Mutations in a minibinder designed against UPF0235 protein DRH90_22000

The target is the bacterial UPF0235 protein DRH90_22000.

Target sequence: MLKIDADKIGLKFNIYVQPRSSRNQVVGLHGDALKVKIKAPPVEGAANKMCIAVLAKALNVPKSAVEIVSGHSARTKRLLIQTARVDDTDKEIKRIKMAIRSLGSAQK

Starting binder sequence: SFDEYDERAIALNFELFSEKFSKEEQDRIINEIISLLREMKKLAGGDERKRKELRFSLDMLMDFAKAAGKYEKYEKEFKELAQ

Here is the predicted structure of the unmutated complex.
Amino acid sequence: MLKIDADKIGLKFNIYVQPRSSRNQVVGLHGDALKVKIKAPPVEGAANKMCIAVLAKALNVPKSAVEIVSGHSARTKRLLIQTARVDDTDKEIKRIKMAIRSLGSAQK
Amino acid sequence: SFDEYDERAIALNFELFSEKFSKEEQDRIINEIISLLREMKKLAGGDERKRKELRFSLDMLMDFAKAAGKYEKYEKEFKELAQ
Repeated sequence: MLKIDADKIGLKFNIYVQPRSSRNQVVGLHGDALKVKIKAPPVEGAANKMCIAVLAKALNVPKSAVEIVSGHSARTKRLLIQTARVDDTDKEIKRIKMAIRSLGSAQK
Repeated sequence: SFDEYDERAIALNFELFSEKFSKEEQDRIINEIISLLREMKKLAGGDERKRKELRFSLDMLMDFAKAAGKYEKYEKEFKELAQ
């Protein structure tokens, strides 16, 4: 089950990166981590930036709001969506939480 | 618009990392991204959020250029865009 931790900084959750996919997509789970598919080979710096860009688009947040806080060289990474950097209301935080859970529930 | 240029710059960066291109094709795509980033810089002005979005695509391009052995060729352009 996807776990979303919330604090003053923002929303944290785990992702699992699936490289060499047919398209860039955020859909489904790998264990308790949100699955992020990228087309590119698993070159660490590029793969991380691709994950950030794909997630930002899927969640409709700026790329600058998305940060990898751990697991930079691992397939399973811990992400932060910085809510202090967006025009936040309680509604926006709830929207982002629901979007993350919806992406995890979608079939490929 | 800034967002349209940003989306296209990201897409071209993704293609550089995802596809195999000839040396000449890589240069053509790099120059297209640089052109998009210049337009984005003009539209951003002093807007810090927009400049951070621009910097994301610039950093991605610089990472590619370093991996491809092309960083020095475009170093002046990269430094100008980073200002």

All structures and effects described here are computed predictions rather than measurements, and real binding may differ.

Round 1. The binder mutation F56D is strongly disfavored by the calculation relative to the starting design. F56, on the binder's third helix, rests against target K49, I52, A53 and K63, and with aspartate there the model cannot place the binder reliably. The two lysines might seem to invite an acid, but a short, charged side chain probably cannot replace a ring that covers nonpolar surface. The starting design remains the current lead.

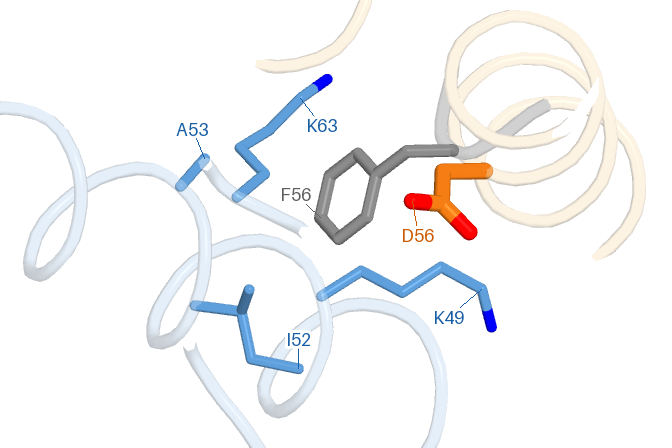
F56D beside target K49, I52, A53 and K63, with the old side chain in gray, the new one in orange and target residues in blue. These views use one predicted model apiece and draw its polar contacts as dashes; the discussion ignores those that don't recur across predictions.

Round 2. F14Y/R49M/E53I/D63S scores far below the current lead, and its binding mode is uncertain. In the lead, binder F14 lies against target N24, M50, A53 and V54, while binder R49 makes no stable contact. Binder E53 forms a salt bridge with target K63, and binder D63 forms another with target K49. Removing both acids is a plausible cause, although the four mutations cannot be separated.

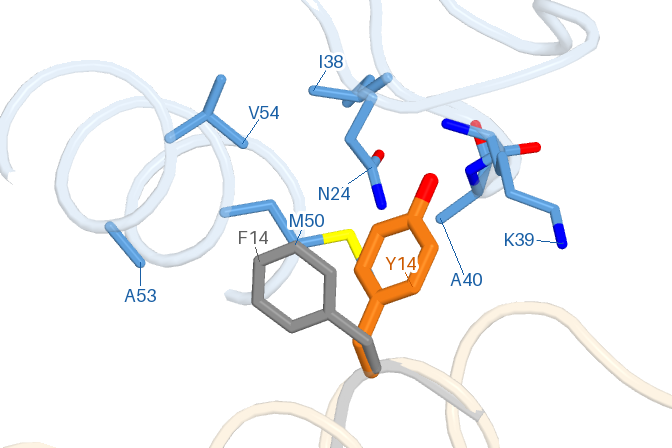
F14Y, superimposed on the earlier design's pose, near target N24, M50, A53 and V54.

Round 3. S18F/E53K/F56Y/M60D is expected to be a much weaker binder than the current lead, and yields no dependable complex. Binder S18 only grazes target K39, A40 and M50, so phenylalanine adds bulk at the rim. The other mutations reverse the charge facing target K63, add a hydroxyl to the binder's F56 ring, and put an acid where binder M60 meets target K49 and M50. Any of these could contribute.

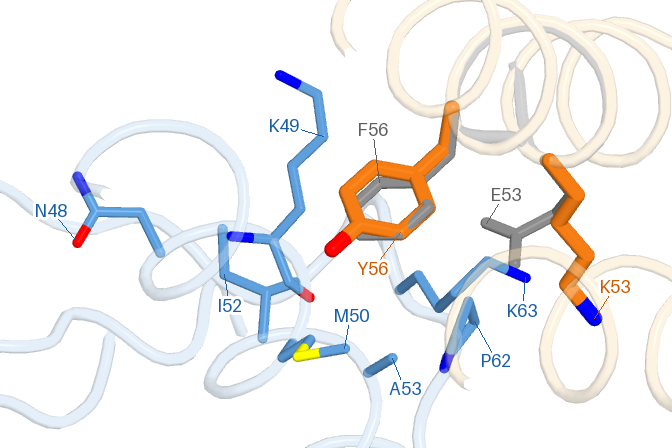
F56Y and E53K, superimposed on the earlier design's pose, near target K49, I52, A53, P62 and K63.

Round 4. F56L is expected to hurt considerably. Leucine keeps the position hydrophobic, yet the model no longer settles on an arrangement of the two proteins. Together with round 1, this suggests that nonpolar character alone is insufficient. The broad, flat ring may be needed to reach across target I52 and A53 to the hydrocarbon stems of K49 and K63.

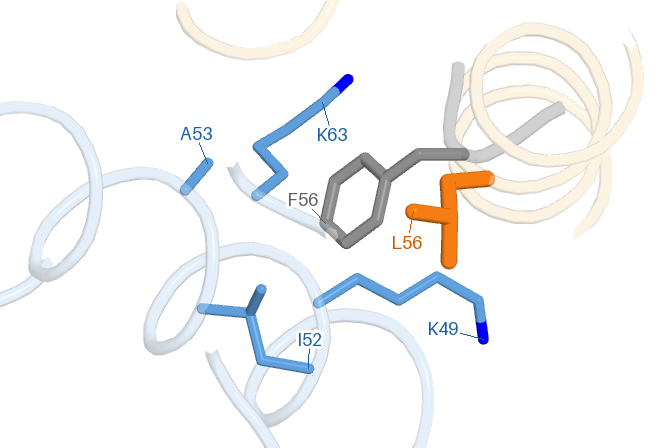
F56L with target K49, I52, A53 and K63.

Round 5. The calculation strongly disfavors F14M/F17L/E53K/M60D, for which no trustworthy pose emerges. The binder's first helix loses both the F14 ring, which covers the patch around target M50 and V54, and the F17 ring, which touches target A46. E53K and M60D recur from round 3 and may explain the loss by themselves, so the result says little about either aliphatic replacement.

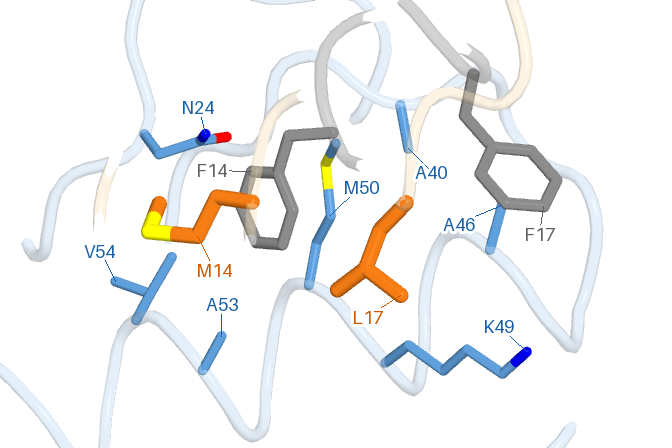
F14M and F17L with target N24, A46, M50, A53 and V54.

Round 6. I10W/F14D/S18V/F56I scores well below the current lead, with no clear docking position. Binder I10 normally leans on target K63, and tryptophan is much larger. F14D brings a charge to a mostly nonpolar patch, S18V alters a marginal contact, and F56I removes the ring that leucine could not replace. The changes at 14 and 56 are reasonable suspects, but neither is isolated.

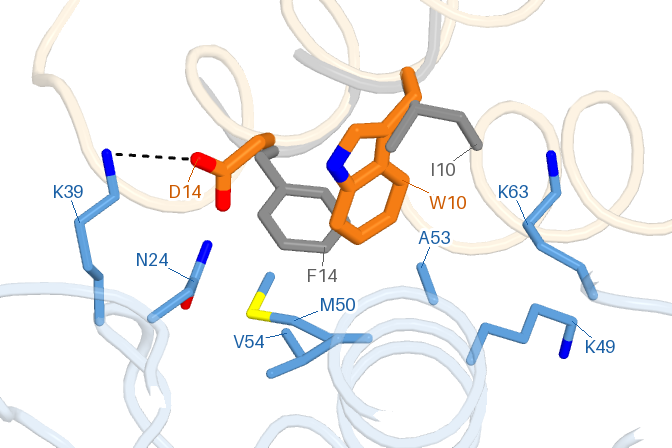
F14D and I10W with target N24, M50, A53, V54 and K63.

Round 7. D6I is expected to be a far weaker binder than the current lead. D6, near the start of the binder's first helix, forms a salt bridge with target K63. Isoleucine cannot pair with that charge, and the predicted pose becomes unreliable. Although it is this residue's only contact, the ion pair appears important for holding the helix against the target.

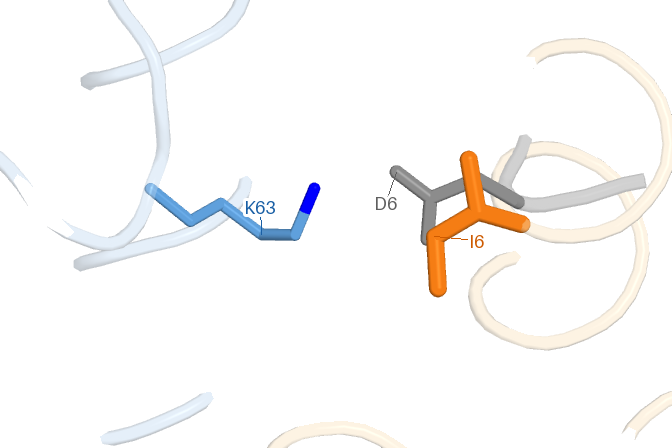
D6I beside target K63.

Round 8. E53T is heavily disfavored by the calculation and leaves the binder's placement unresolved. Binder E53 fits against target P62 and K63, forms a salt bridge with K63, and makes hydrogen bonds to the S64 side chain and the backbone of K63 and S64. Threonine is polar but neutral, and probably too short to sustain this network.

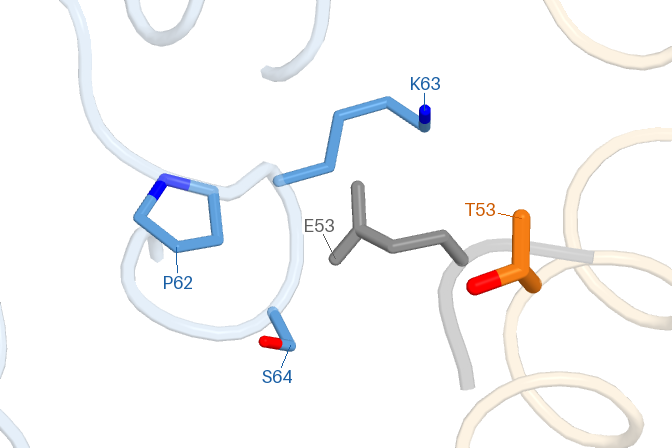
E53T with target P62, K63 and S64.

Round 9. E53K, now tested alone, also scores far below the current lead and gives no reliable pose. Lysine has ample reach, but it cannot accept hydrogen bonds from backbone amides and would repel target K63. With round 8, this points to a need for the carboxylate itself. The mutation could by itself account for the losses in rounds 3 and 5, which leaves its companions there unjudged.

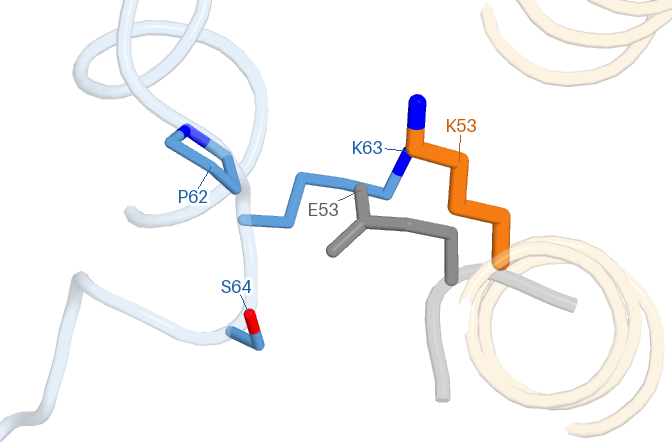
E53K with target P62, K63 and S64.

Round 10. F14Y/E19Q/E53F/D59F is expected to hurt greatly, and the modelled interface is uncertain. E19, in a binder loop, gives up the charge that pairs with target K39. Binder D59, which only brushes target K49, becomes bulky and nonpolar, and the ring at 14 gains a hydroxyl. Loss of the E53 carboxylate may be explanation enough, so the cost of the other changes is unknown.

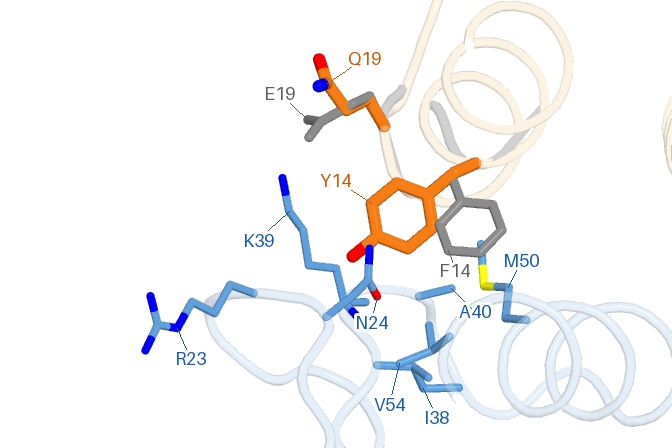
F14Y and E19Q, superimposed on the earlier design's pose, near target N24, K39, M50 and V54.

Round 11. D6N/I10Y/F56Y/D59E falls far below the current lead in score, again without a well-defined complex. Binder E53 is intact, but the other binder residues touching target K63 all change: D6 loses its charge, I10 becomes aromatic and F56 gains a hydroxyl. D59E lengthens an acid near target K49. Even chemically modest changes may be costly when combined around one lysine, though no single cause can be assigned.

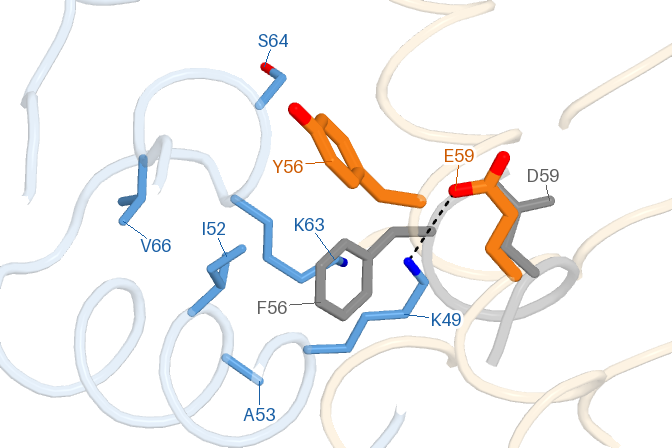
F56Y and D59E with target K49, I52, A53 and K63.

Round 12. The calculation disfavors D6H by a wide margin and finds no convincing pose. Histidine can form hydrogen bonds, but it has no negative charge to offer target K63. Since a polar and a nonpolar replacement each score poorly on their own, the salt bridge is the likeliest reason that aspartate suits binder position 6.

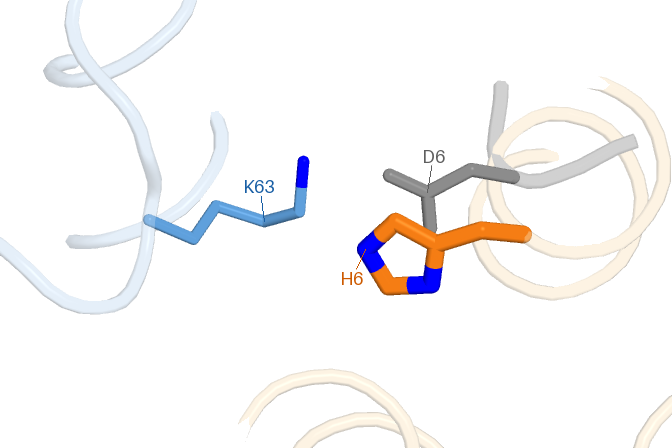
D6H beside target K63.

Round 13. F14G/E19D/E53Q/M60F is expected to be a much weaker binder, with no dependable orientation on the target. Glycine removes the side chain covering target M50, A53 and V54 and may destabilize the binder's helix. E19D shortens the acid reaching target K39, E53Q neutralizes a partner of target K63, and M60F puts a ring near target K49 and M50. Their individual effects cannot be distinguished.

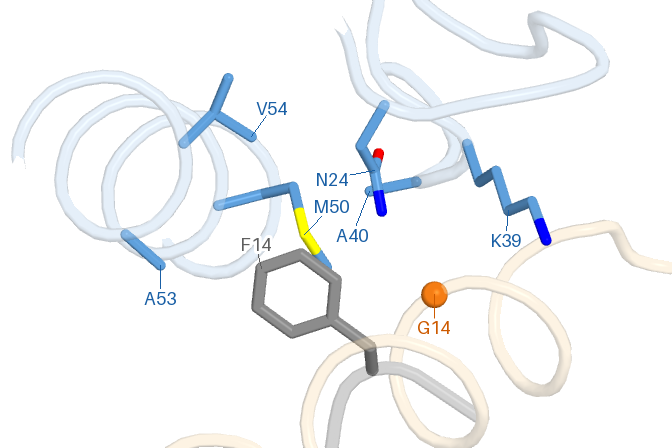
F14G with target N24, M50, A53 and V54.

Round 14. I10F scores far below the current lead, and the model loses its certainty about where the binder sits. Binder I10 touches target K63, the lysine also engaged by binder D6, E53 and F56. A rigid ring may crowd this arrangement. That would fit the poor results for variants containing tryptophan or tyrosine here, although those carried other mutations.

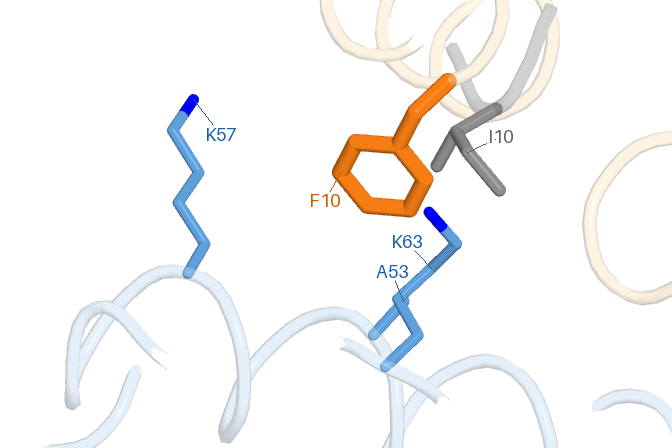
I10F with target A53, K57 and K63.

Round 15. R49Y is favored by the calculation over the current lead. The arginine, on the binder's third helix, has no stable contact with the target, whereas tyrosine lies against R85 in a target loop. Aromatic rings pair well with arginine, and the mutation also removes a positive charge near a basic surface, so both effects may contribute. The R49Y variant becomes the current lead.

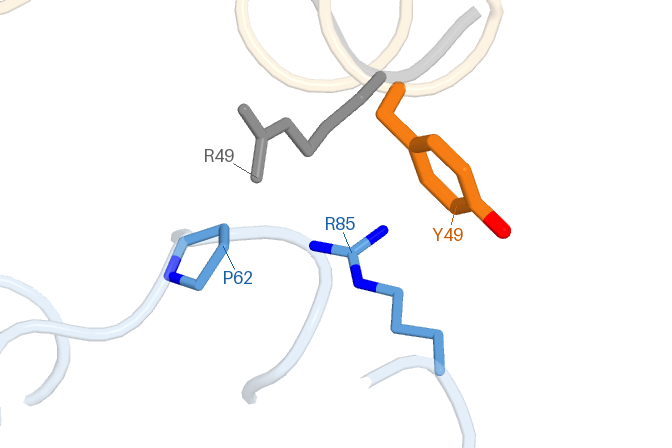
R49Y with target P62 and R85.

Round 16. D6L/Y49Q/F56D/S57Q is expected to hurt severely relative to the new lead, and no reliable complex is predicted. It removes the binder's D6 salt bridge to target K63, the Y49 ring against target R85 and the F56 ring over target I52 and A53. Binder S57 has no stable contact to lose. F56D alone was very costly in round 1, so the outcome is uninformative about either glutamine.

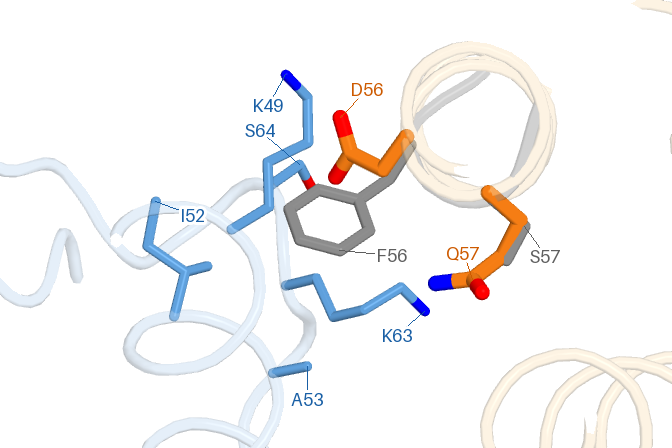
F56D and S57Q, superimposed on the earlier design's pose, near target K49, I52, A53, K63 and S64.

Round 17. F14I scores about level with the current lead. Isoleucine only skims target N24, M50, A53 and V54, which phenylalanine covers more closely. Elsewhere, binder M60 gains a contact with target M50, while binder K52 loses its packing against target S64. A ring is thus apparently not essential at 14, perhaps because M60 partly compensates. The mutation is not kept.

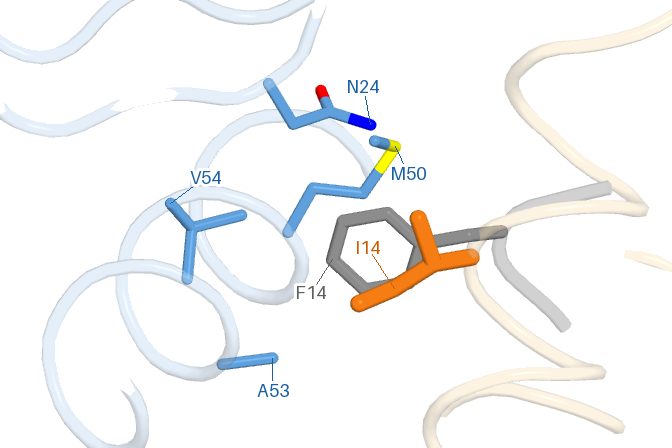
F14I with target N24, M50, A53 and V54.

Round 18. I10M/S18T/M60F/F78L is expected to be a stronger binder than the current lead. Binder M10 keeps the contact with target K63, and T18 touches target K39 as S18 does in the lead. M60 in the lead rests only on target K49, whereas F60 also reaches A46 and M50. Position 78, on the binder's fourth helix, has no stable target contact before or after, and binder K52 loosens against target S64.

The wider coverage by F60 is a plausible source of the gain, but no variant isolates it. Its presence here suggests that the loss in round 13 arose from the accompanying mutations. All four changes are carried forward with R49Y in the new lead.

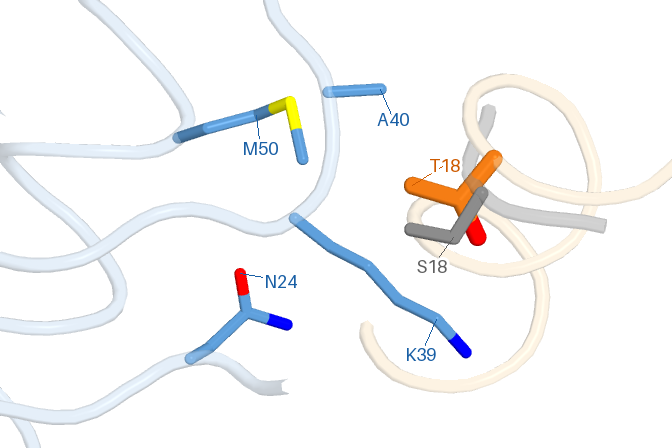
S18T with target N24, K39, A40 and M50.

Round 19. E19A/K52E/E53Y/D63G is strongly disfavored against the current lead, and its pose is undetermined. The binder loses the acids at 19, 53 and 63, which pair with target K39, K63 and K49, respectively. K52E reverses a charge that has only a faint contact with target S64. Any benefit from that new acid would probably be masked by the lost salt bridges, and the lead is unchanged.

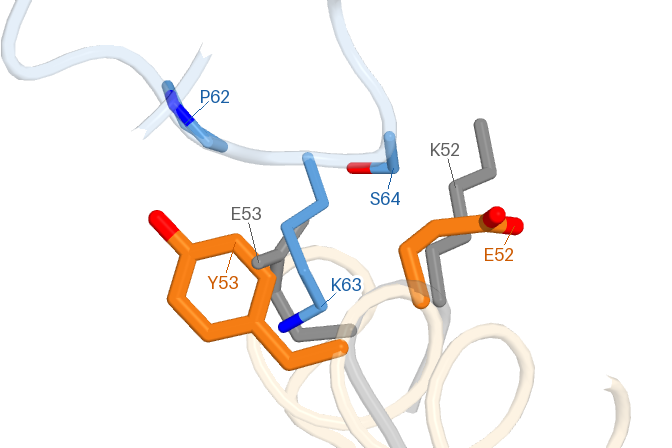
E53Y and K52E, superimposed on the earlier design's pose, near target P62, K63 and S64.

The best design overall is the round 18 variant, which carries I10M/S18T/R49Y/M60F/F78L. It scores far above the starting design, and its interface is predicted with confidence.

Final binder sequence: SFDEYDERAMALNFELFTEKFSKEEQDRIINEIISLLREMKKLAGGDEYKRKELRFSLDFLMDFAKAAGKYEKYEKELKELAQ

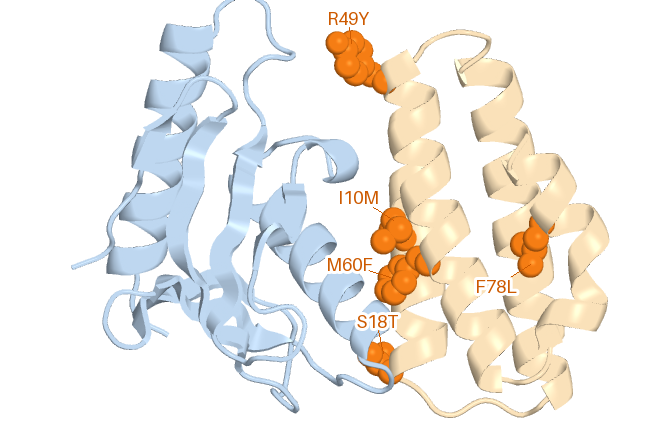
The final complex, with the target in pale blue, the binder in pale orange and the side chains that differ from the start as orange spheres.

For this target, the predictions favor a binder that covers the helical patch around target A46, M50, I52, A53 and V54 with hydrophobic side chains and meets the surrounding lysines with acids. The clearest preferences center on target K63: aspartate at binder position 6, glutamate at 53, which also makes hydrogen bonds to the target backbone and S64, and phenylalanine at 56. Every single substitution tried at these positions is strongly disfavored. Position 10 accommodates isoleucine or methionine, but apparently not a ring.

Binder position 14 accepts phenylalanine or isoleucine, and F17 and F60 extend the nonpolar surface toward target A46. Tyrosine at binder position 49, facing target R85, is the only mutation expected to help on the evidence of a single substitution. Binder E19 and D63 pair with target K39 and K49, and T18 also touches K39, although none of these was tested alone. The calculation argues chiefly against removing or reversing the negative charges around target K63, crowding position 10, and replacing the ring at 56 with a smaller or charged side chain.